Side-chain swaps in a minibinder against the C-terminal domain of GST-36

A helix-borne tryptophan marks the site considered here, on the C-terminal domain of the probable glutathione S-transferase GST-36 from Caenorhabditis elegans. The binder is a 71-residue minibinder. However plausible, the structures and binding effects described are computed, not measured.

Target sequence: NAVDCARLDMIAEVIQEFMSSSGMGKFSRVLLGMIQANKEQFFKENVLPDVEKYAPIVEKFLLENGNNGLLLGDRETWVDVFAAESFSKLIDYGSPDALDAYPHILALINRVFNHPNIKKYVSQRKATPA

Starting binder sequence: SKKERIKKAFKVFKRLIEDLLKLFLFVELNEDRFESPEEAEKLKKYLKKQAENYVKIFIEAVKSIINSSSS

Predicted complex (target, then binder):
Amino acid sequence: NAVDCARLDMIAEVIQEFMSSSGMGKFSRVLLGMIQANKEQFFKENVLPDVEKYAPIVEKFLLENGNNGLLLGDRETWVDVFAAESFSKLIDYGSPDALDAYPHILALINRVFNHPNIKKYVSQRKATPA
Amino acid sequence: SKKERIKKAFKVFKRLIEDLLKLFLFVELNEDRFESPEEAEKLKKYLKKQAENYVKIFIEAVKSIINSSSS
């Protein structure tokens, strides 16, 4: 319905703003070597401040949806996977404790990546320190 | 060395692309789980855009490494 469509758009905009923010928006460039930087220092000084700005908003969206592991409704929408993919990079390429303060975002990540059709590929993956 | 920098960049690139392909497979096998076909299409569009972005960044990183001042 129209209310759900408007809320979905709002959620997508918050995630997109996070992904285009000054620190987080450069993170993939640092990881891929386009920007020469100490990866751990860049993450702590530039990425984590953006996490602290946007993650509380996303965490609140999850709590407001009845704490069911989804951002909206009772079925997956594209923003659930968008958020899970976006925030999982913080753990996979940043630090393992990056989302310790945001247990509902962690639950969303687990829900998306533990789907039966994805689970076998994800279980073979290890954290990359580089 | 330039060779080692390119290898490192490629390792990260490969993992980023593999993650996107796993999510693309998820969409293809689970379209009926989404609220509507439009939601599945939005995700496919996002995943394609992200793949293109990672390719672009990787190519630019390799060009920068090749053109850098090193012996």

The binder's first helix runs from target Leu31 and Leu32 past Tyr93 to His115. A loop follows target Glu76 and Thr77, and the second helix returns over target Trp78 toward Met34. Each design is made from the best so far, the incumbent, and compared with it. Swaps carry forward only when their design becomes the incumbent.

Design 1. F26M+E39I replaces a first-helix ring lying on target His115 and Ile118, and a second-helix glutamate that touches target Thr77 and hydrogen-bonds to the Trp78 backbone. The predicted outcome for target engagement is a loss. Met26 keeps the ring's partners, but Ile39 only packs against Trp78, and binder Glu35 loses its backbone bond to target Glu76. The missing hydrogen bonds may be responsible, though neither swap is isolated.

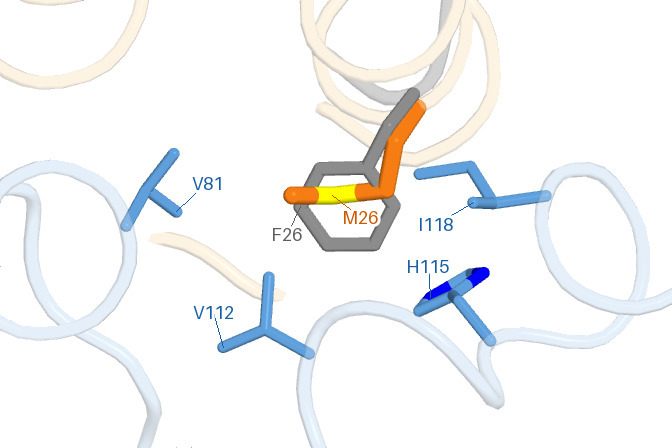
F26M, with the old side chain gray, the new one orange, and target Val81, Val112, His115 and Ile118 blue. The close-ups each come from a single predicted structure, whose polar contacts are dashed; only those that persist from model to model count as bonds in the text.

Design 2. A9K lengthens a first-helix alanine that grazes target Leu32. After this swap, the binder is expected to lose affinity relative to the incumbent. The complex cannot be modelled reliably, but a long, charged side chain plausibly fits poorly beside the leucine.

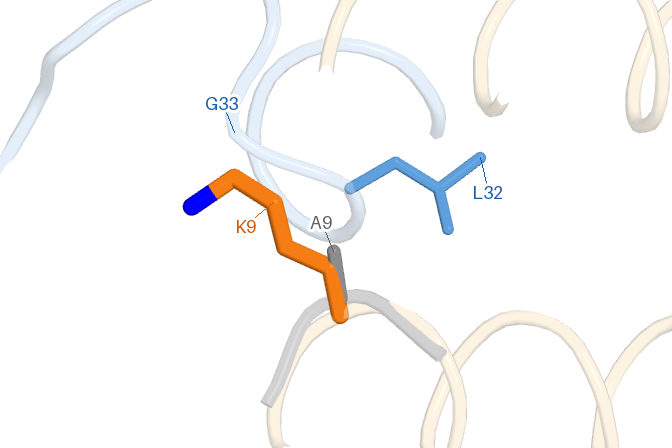
A9K beside target Leu32 and Gly33.

Design 3. R5Q+K42Y alters a first-helix arginine in faint contact with target Gln36 and a second-helix lysine resting on target Trp78. For this variant, predicted affinity falls. No dependable placement of the binder emerges, so contacts cannot assign the blame.

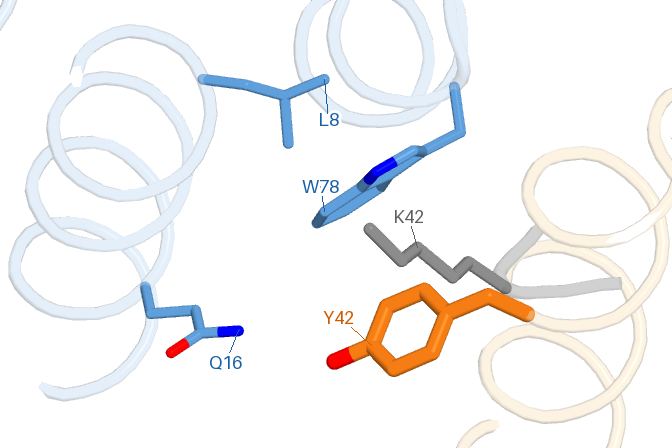
K42Y with target Leu8, Gln16 and Trp78.

Design 4. L43H exchanges a second-helix leucine seated against target Trp78 and Val81. The swap is a predicted loss for binding. Histidine keeps both neighbours, and binder Arg33 gains contact with target Glu76. A polar ring probably suits this nonpolar patch poorly, since burial deprives it of water.

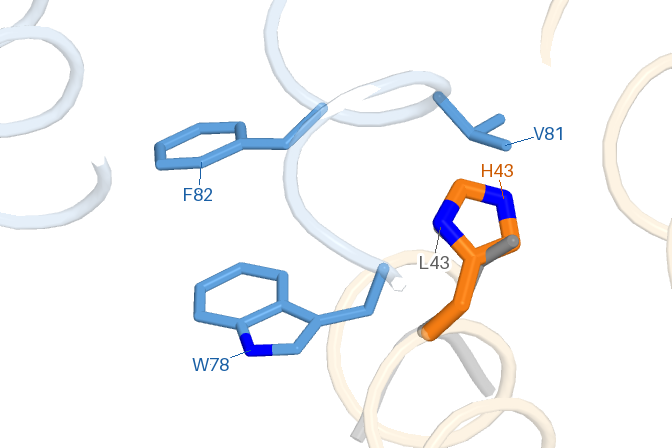
L43H against target Trp78, Val81 and Phe82.

Design 5. K42W changes only the binder lysine that lies on target Trp78. The mutant is classified, by prediction, as affinity-reducing. Trp42 still meets Trp78, and binder Arg15 gains a salt bridge to target Asp92, but the loop's backbone bond from Glu35 to target Glu76 disappears. Together with design 3, this suggests that an aromatic ring is hard to accommodate here.

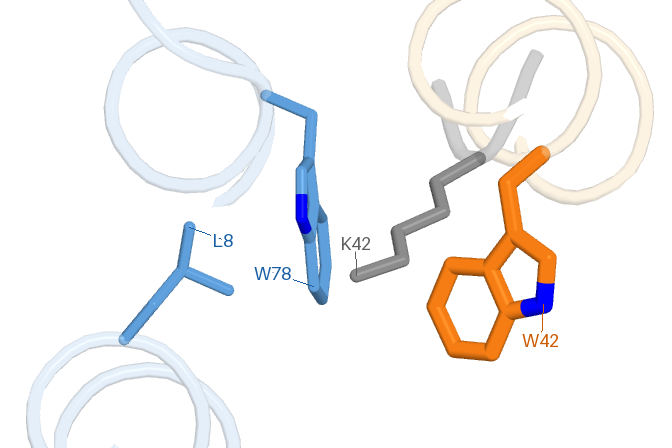
K42W near target Leu8 and Trp78.

Design 6. F13V+I57M changes a first-helix phenylalanine that skims target Leu32 and a second-helix isoleucine touching target Arg29, Leu32 and Met34. Weaker binding is computed for the pair. Val13 remains marginal, Met57 trades Met34 for target Ser28, and binder Leu16 and Glu60 part from Leu32 and Met34, respectively. Looser packing across this patch is a possible cause, arising from either swap.

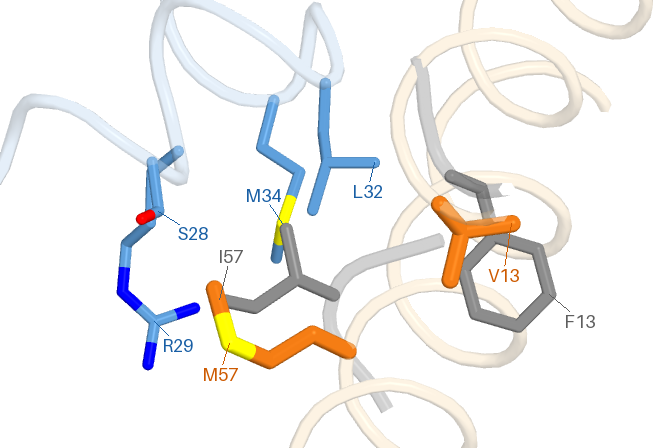
F13V+I57M with target Ser28, Arg29, Leu32 and Met34.

Design 7. K8E+F58T replaces a first-helix lysine without a regular target partner and a second-helix phenylalanine at the fringe of target Leu32. The modelled outcome for engagement is an improvement, and the design becomes the incumbent. Glu8 forms a salt bridge with target Lys39, Thr58 stays peripheral, and binder Phe26 reaches target Val112. Charge complementarity is a reasonable explanation, although F58T may contribute.

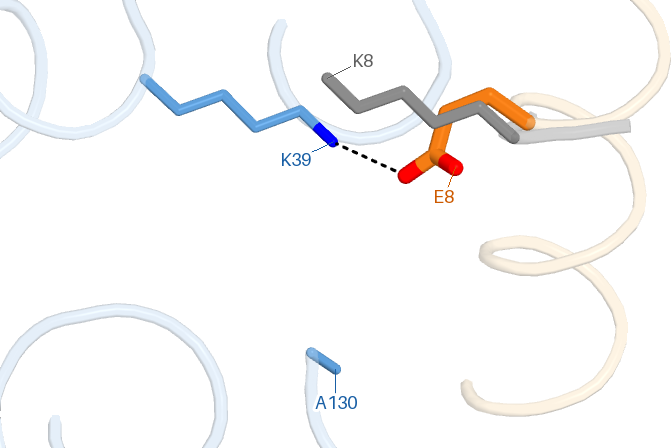
K8E with target Lys39 and Ala130.

Design 8. L16F enlarges a first-helix leucine in contact with target Leu32 and Tyr93. After the swap, the binder is expected to show a large gain in affinity, and Phe16 carries forward. The ring keeps both partners and adds target Ser28 and Leu31, probably filling this largely hydrophobic surface more completely. Binder Arg5 and Gln50 gain hydrogen bonds to the target's Gly33 backbone and Glu85, respectively, while binder Ile57 leaves target Arg29 and Met34.

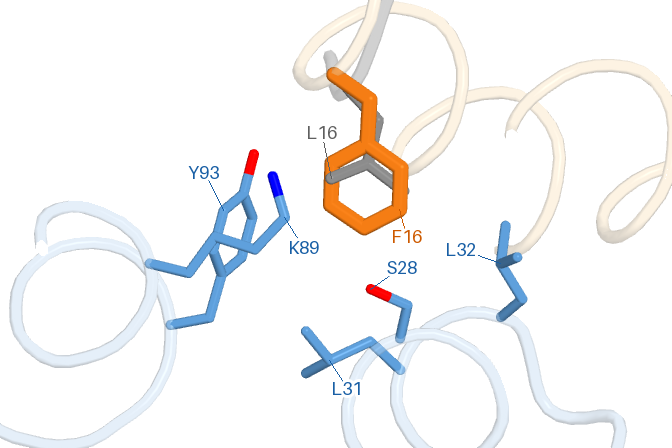
L16F among target Ser28, Leu31, Leu32, Lys89 and Tyr93.

Design 9. E60Q removes the charge from a second-helix glutamate lying against target Met34. Predicted affinity for this variant stays about level, and the incumbent stands. Gln60 makes the same contact, which apparently does not depend on charge.

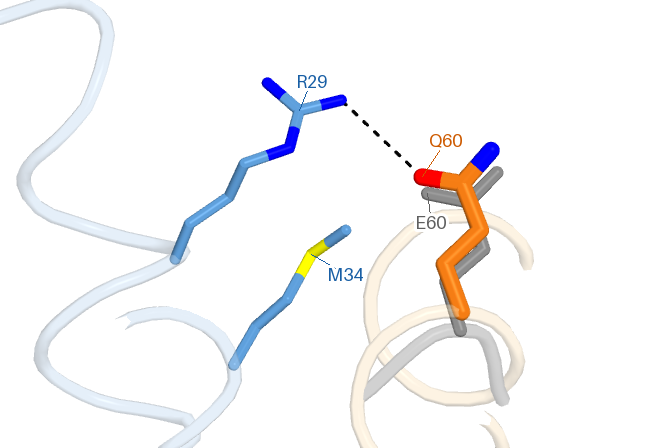
E60Q near target Arg29 and Met34.

Design 10. F26Y+R33G alters the far end of the first helix. Phe26 now touches target Glu76, Val81, Val112, His115 and Ile118. Arg33 holds Glu76 by a salt bridge and a backbone bond, hydrogen-bonds to His115, and sits near the like-charged target Arg111. The pair is a predicted gain for binding and joins the incumbent. Tyr26 preserves the packing and adds hydrogen bonds to Glu76 and Arg111, while Gly33 retains only the backbone bond. The new hydroxyl, relief of repulsion, or both may account for the gain.

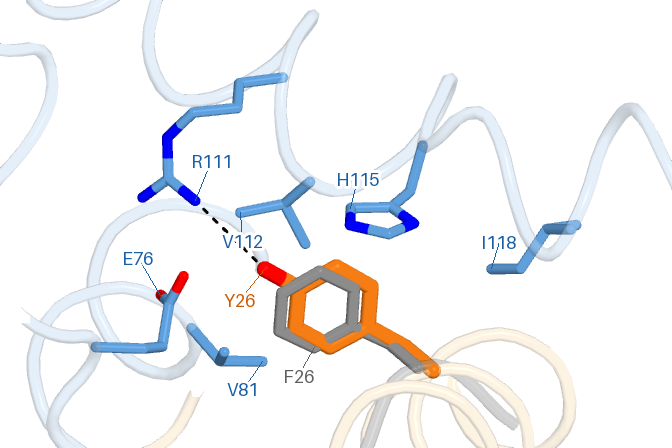
F26Y among target Glu76, Val81, Arg111, Val112, His115 and Ile118.

Design 11. V12T introduces a hydroxyl where a first-helix valine meets target Leu31 and Leu32. The mutant's computed classification is affinity-neutral, and it is not retained. Threonine touches both leucines, presumably because its branched shape resembles that of valine.

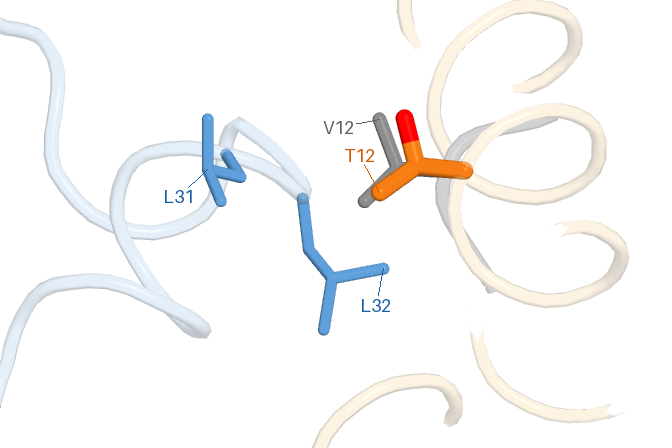
V12T against target Leu31 and Leu32.

Design 12. E8D+R15W shortens Glu8, here only loosely in touch with target Lys39, and replaces a first-helix arginine resting on target Tyr93. Essentially unaltered binding is computed, so the incumbent remains. Asp8 meets target Pro129, and Trp15 keeps Tyr93 while reaching target Lys126, Ala127 and Pro129. Added contact with the target's tail may be worth little, or the swaps may offset each other.

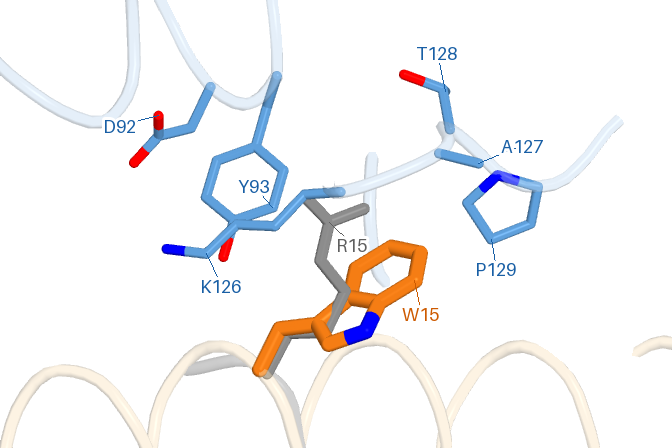
R15W with target Asp92, Tyr93, Lys126, Ala127 and Pro129.

Design 13. A9F+E35I changes the alanine bordering target Leu32 and a loop glutamate that touches target Arg75, lies near the like-charged Asp74, and pairs backbone to backbone with Glu76. The predicted outcome for engagement is a large loss. The binder's position becomes uncertain, leaving no new contacts to interpret. Crowding at position 9 would agree with design 2, but a branched isoleucine could also strain the loop.

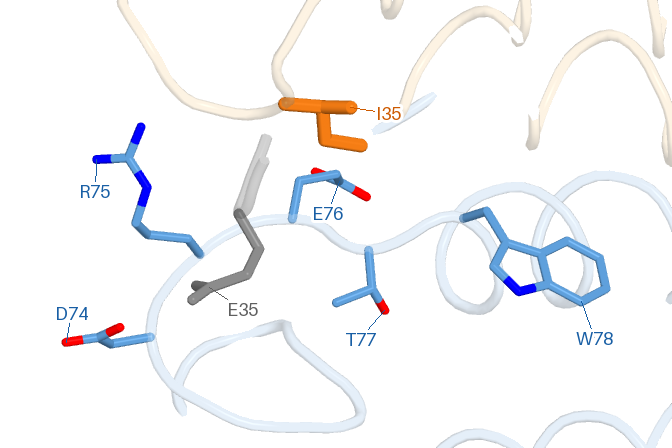
E35I, laid onto the earlier design's pose, with target Asp74, Arg75, Glu76, Thr77 and Trp78.

Design 14. L25N+E35A replaces a first-helix leucine on target Tyr121 and trims the same loop glutamate beside target Asp74, Arg75 and Glu76. After these swaps, the binder is expected to roughly match the affinity of the incumbent, which stays. Asn25 has no persistent partner, and Ala35 keeps just the backbone bond. Both original side chains seem dispensable, unless reduced repulsion balances lost packing.

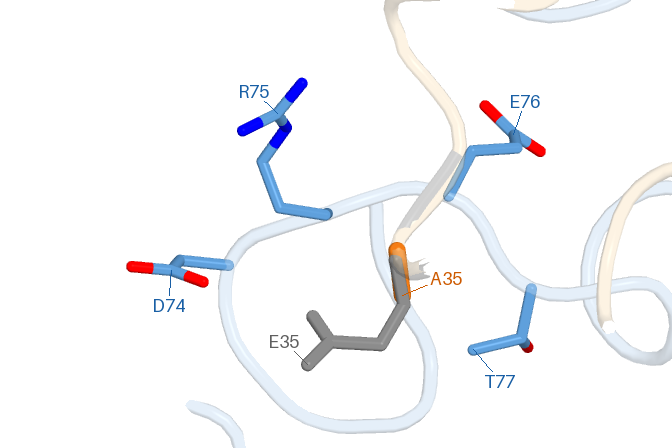
E35A beside target Asp74, Arg75, Glu76 and Thr77.

Design 15. A9S+L43A adds a hydroxyl to the alanine near target Leu32 and shrinks the leucine on target Trp78 and Val81. For this variant, predicted affinity rises, making it the incumbent. Ser9 hydrogen-bonds to the Leu32 backbone, and Ala43 keeps both neighbours. Binder Phe16, Lys22 and Tyr46 gain packing against target Lys89, Phe113 and Glu85, respectively, while binder Leu23 and Tyr26 leave Val81. The new bond or a resettling of the helices may be the cause; the swaps are not tested separately.

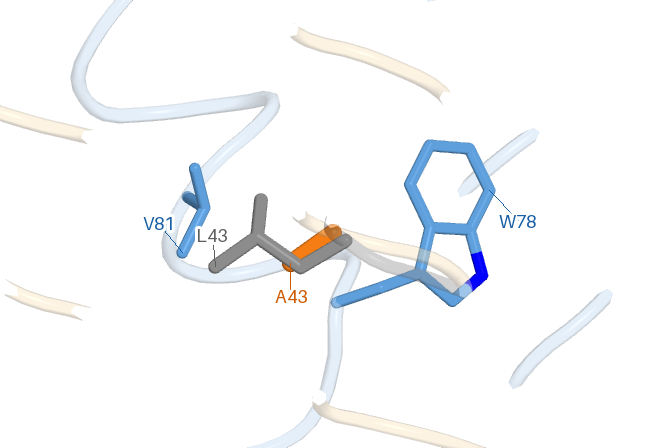
L43A against target Trp78 and Val81.

Design 16. I57L moves the branch point of the binder side chain that touches target Arg29, Leu32 and Met34. The swap is predicted to be binding-neutral and is not kept. Leu57 retains only Arg29, but binder Ala61 reaches Leu32 and binder Asn30 hydrogen-bonds to target Asn117, which may compensate.

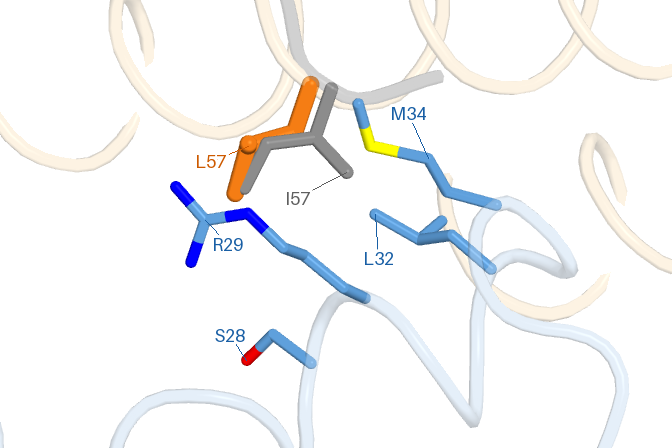
I57L with target Ser28, Arg29, Leu32 and Met34.

Design 17. E35K+E52K reverses the charges of the loop glutamate near target Asp74 and Glu76 and of a second-helix glutamate without sustained target contact. The mutant is classified as affinity-neutral in the predictions, leaving the incumbent in place. Lys35 keeps the backbone bond, touches target Thr77 and forms a salt bridge with target Asp4. That ion pair may bring little because water competes for both charges.

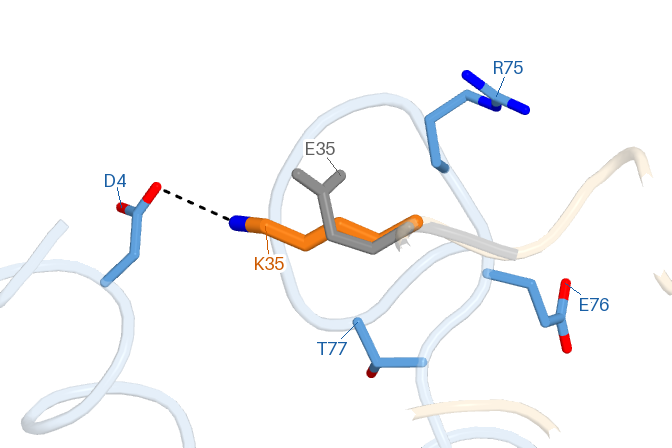
E35K with target Asp4, Arg75, Glu76 and Thr77.

Design 18. V12T+R15K alters the valine on target Leu31 and Leu32 and the arginine on target Tyr93. Computed binding is about unchanged, and neither swap carries forward. Thr12 and Lys15 reproduce the earlier contacts, suggesting that Tyr93 accepts various long side chains.

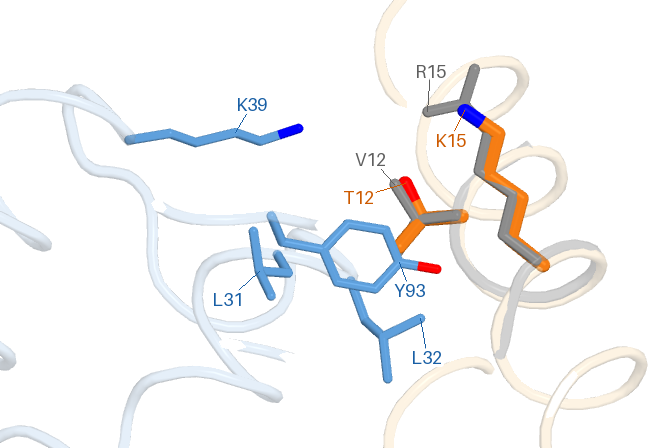
V12T+R15K with target Leu31, Leu32, Lys39 and Tyr93.

Design 19. V12T+G33S again changes the valine on target Leu31 and Leu32, along with the binder glycine whose backbone bonds to target Glu76. The predicted outcome for engagement is no appreciable change, and the incumbent holds. These contacts persist, and binder Tyr54 gains contact with Leu32. Serine probably serves as well as glycine because the bond involves only the main chain.

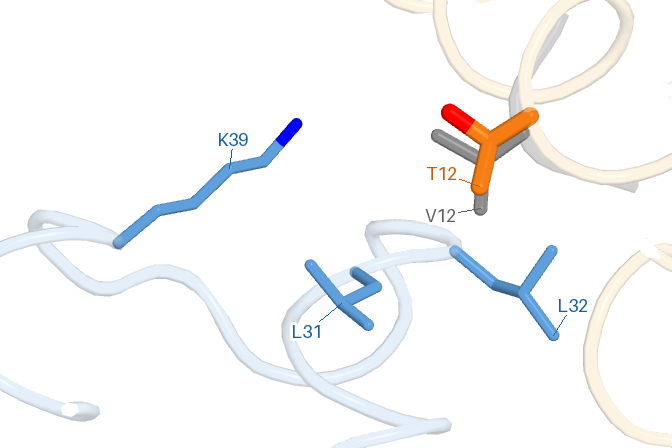
V12T near target Leu31, Leu32 and Lys39.

The best design overall is design 15, carrying K8E+A9S+L16F+F26Y+R33G+L43A+F58T. It is predicted to bind far better than the starting design, and its interface is modelled with confidence.

Final binder sequence: SKKERIKESFKVFKRFIEDLLKLFLYVELNEDGFESPEEAEKAKKYLKKQAENYVKITIEAVKSIINSSSS

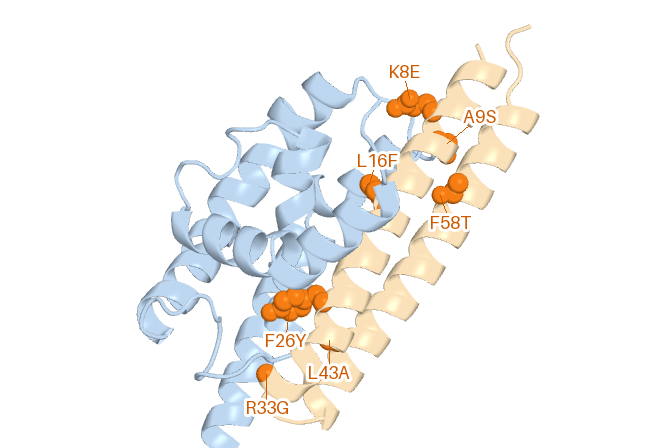
The final complex, with the target pale blue, the binder pale orange, and side chains that differ from the start as orange spheres.

The predictions favor a first helix with two aromatic anchors. Phenylalanine at position 16, spanning target Ser28, Leu31, Leu32, Lys89 and Tyr93, has the clearest support, since that swap alone gives a large predicted gain. Tyrosine at 26 combines packing on target Val112, His115 and Ile118 with hydrogen bonds to Glu76 and Arg111. Its support comes from a paired swap, as does that for an acid at 8 facing target Lys39, serine at 9 beside the target Leu32 backbone, a small residue at 33, and alanine at 43 against target Trp78 and Val81.

Around the loop, the favored designs preserve backbone bonds from positions 33 and 35 to target Glu76, and the bond from binder Glu39 to the target Trp78 backbone. Binder Leu20, Leu23, Tyr46, Gln50 and Tyr54 surround target Glu85 in the final model, although no swap tests them. Conservative changes at 12, 15 and 60 are tolerated, as are leucine at 57 and alanine or lysine at 35.

The predictions disfavor long or bulky side chains at 9, aromatic rings at 42 and histidine at 43, along with the pairs F26M+E39I and F13V+I57M. Extra contacts with the target's tail or its Asp4 bring no evident gain in computed affinity.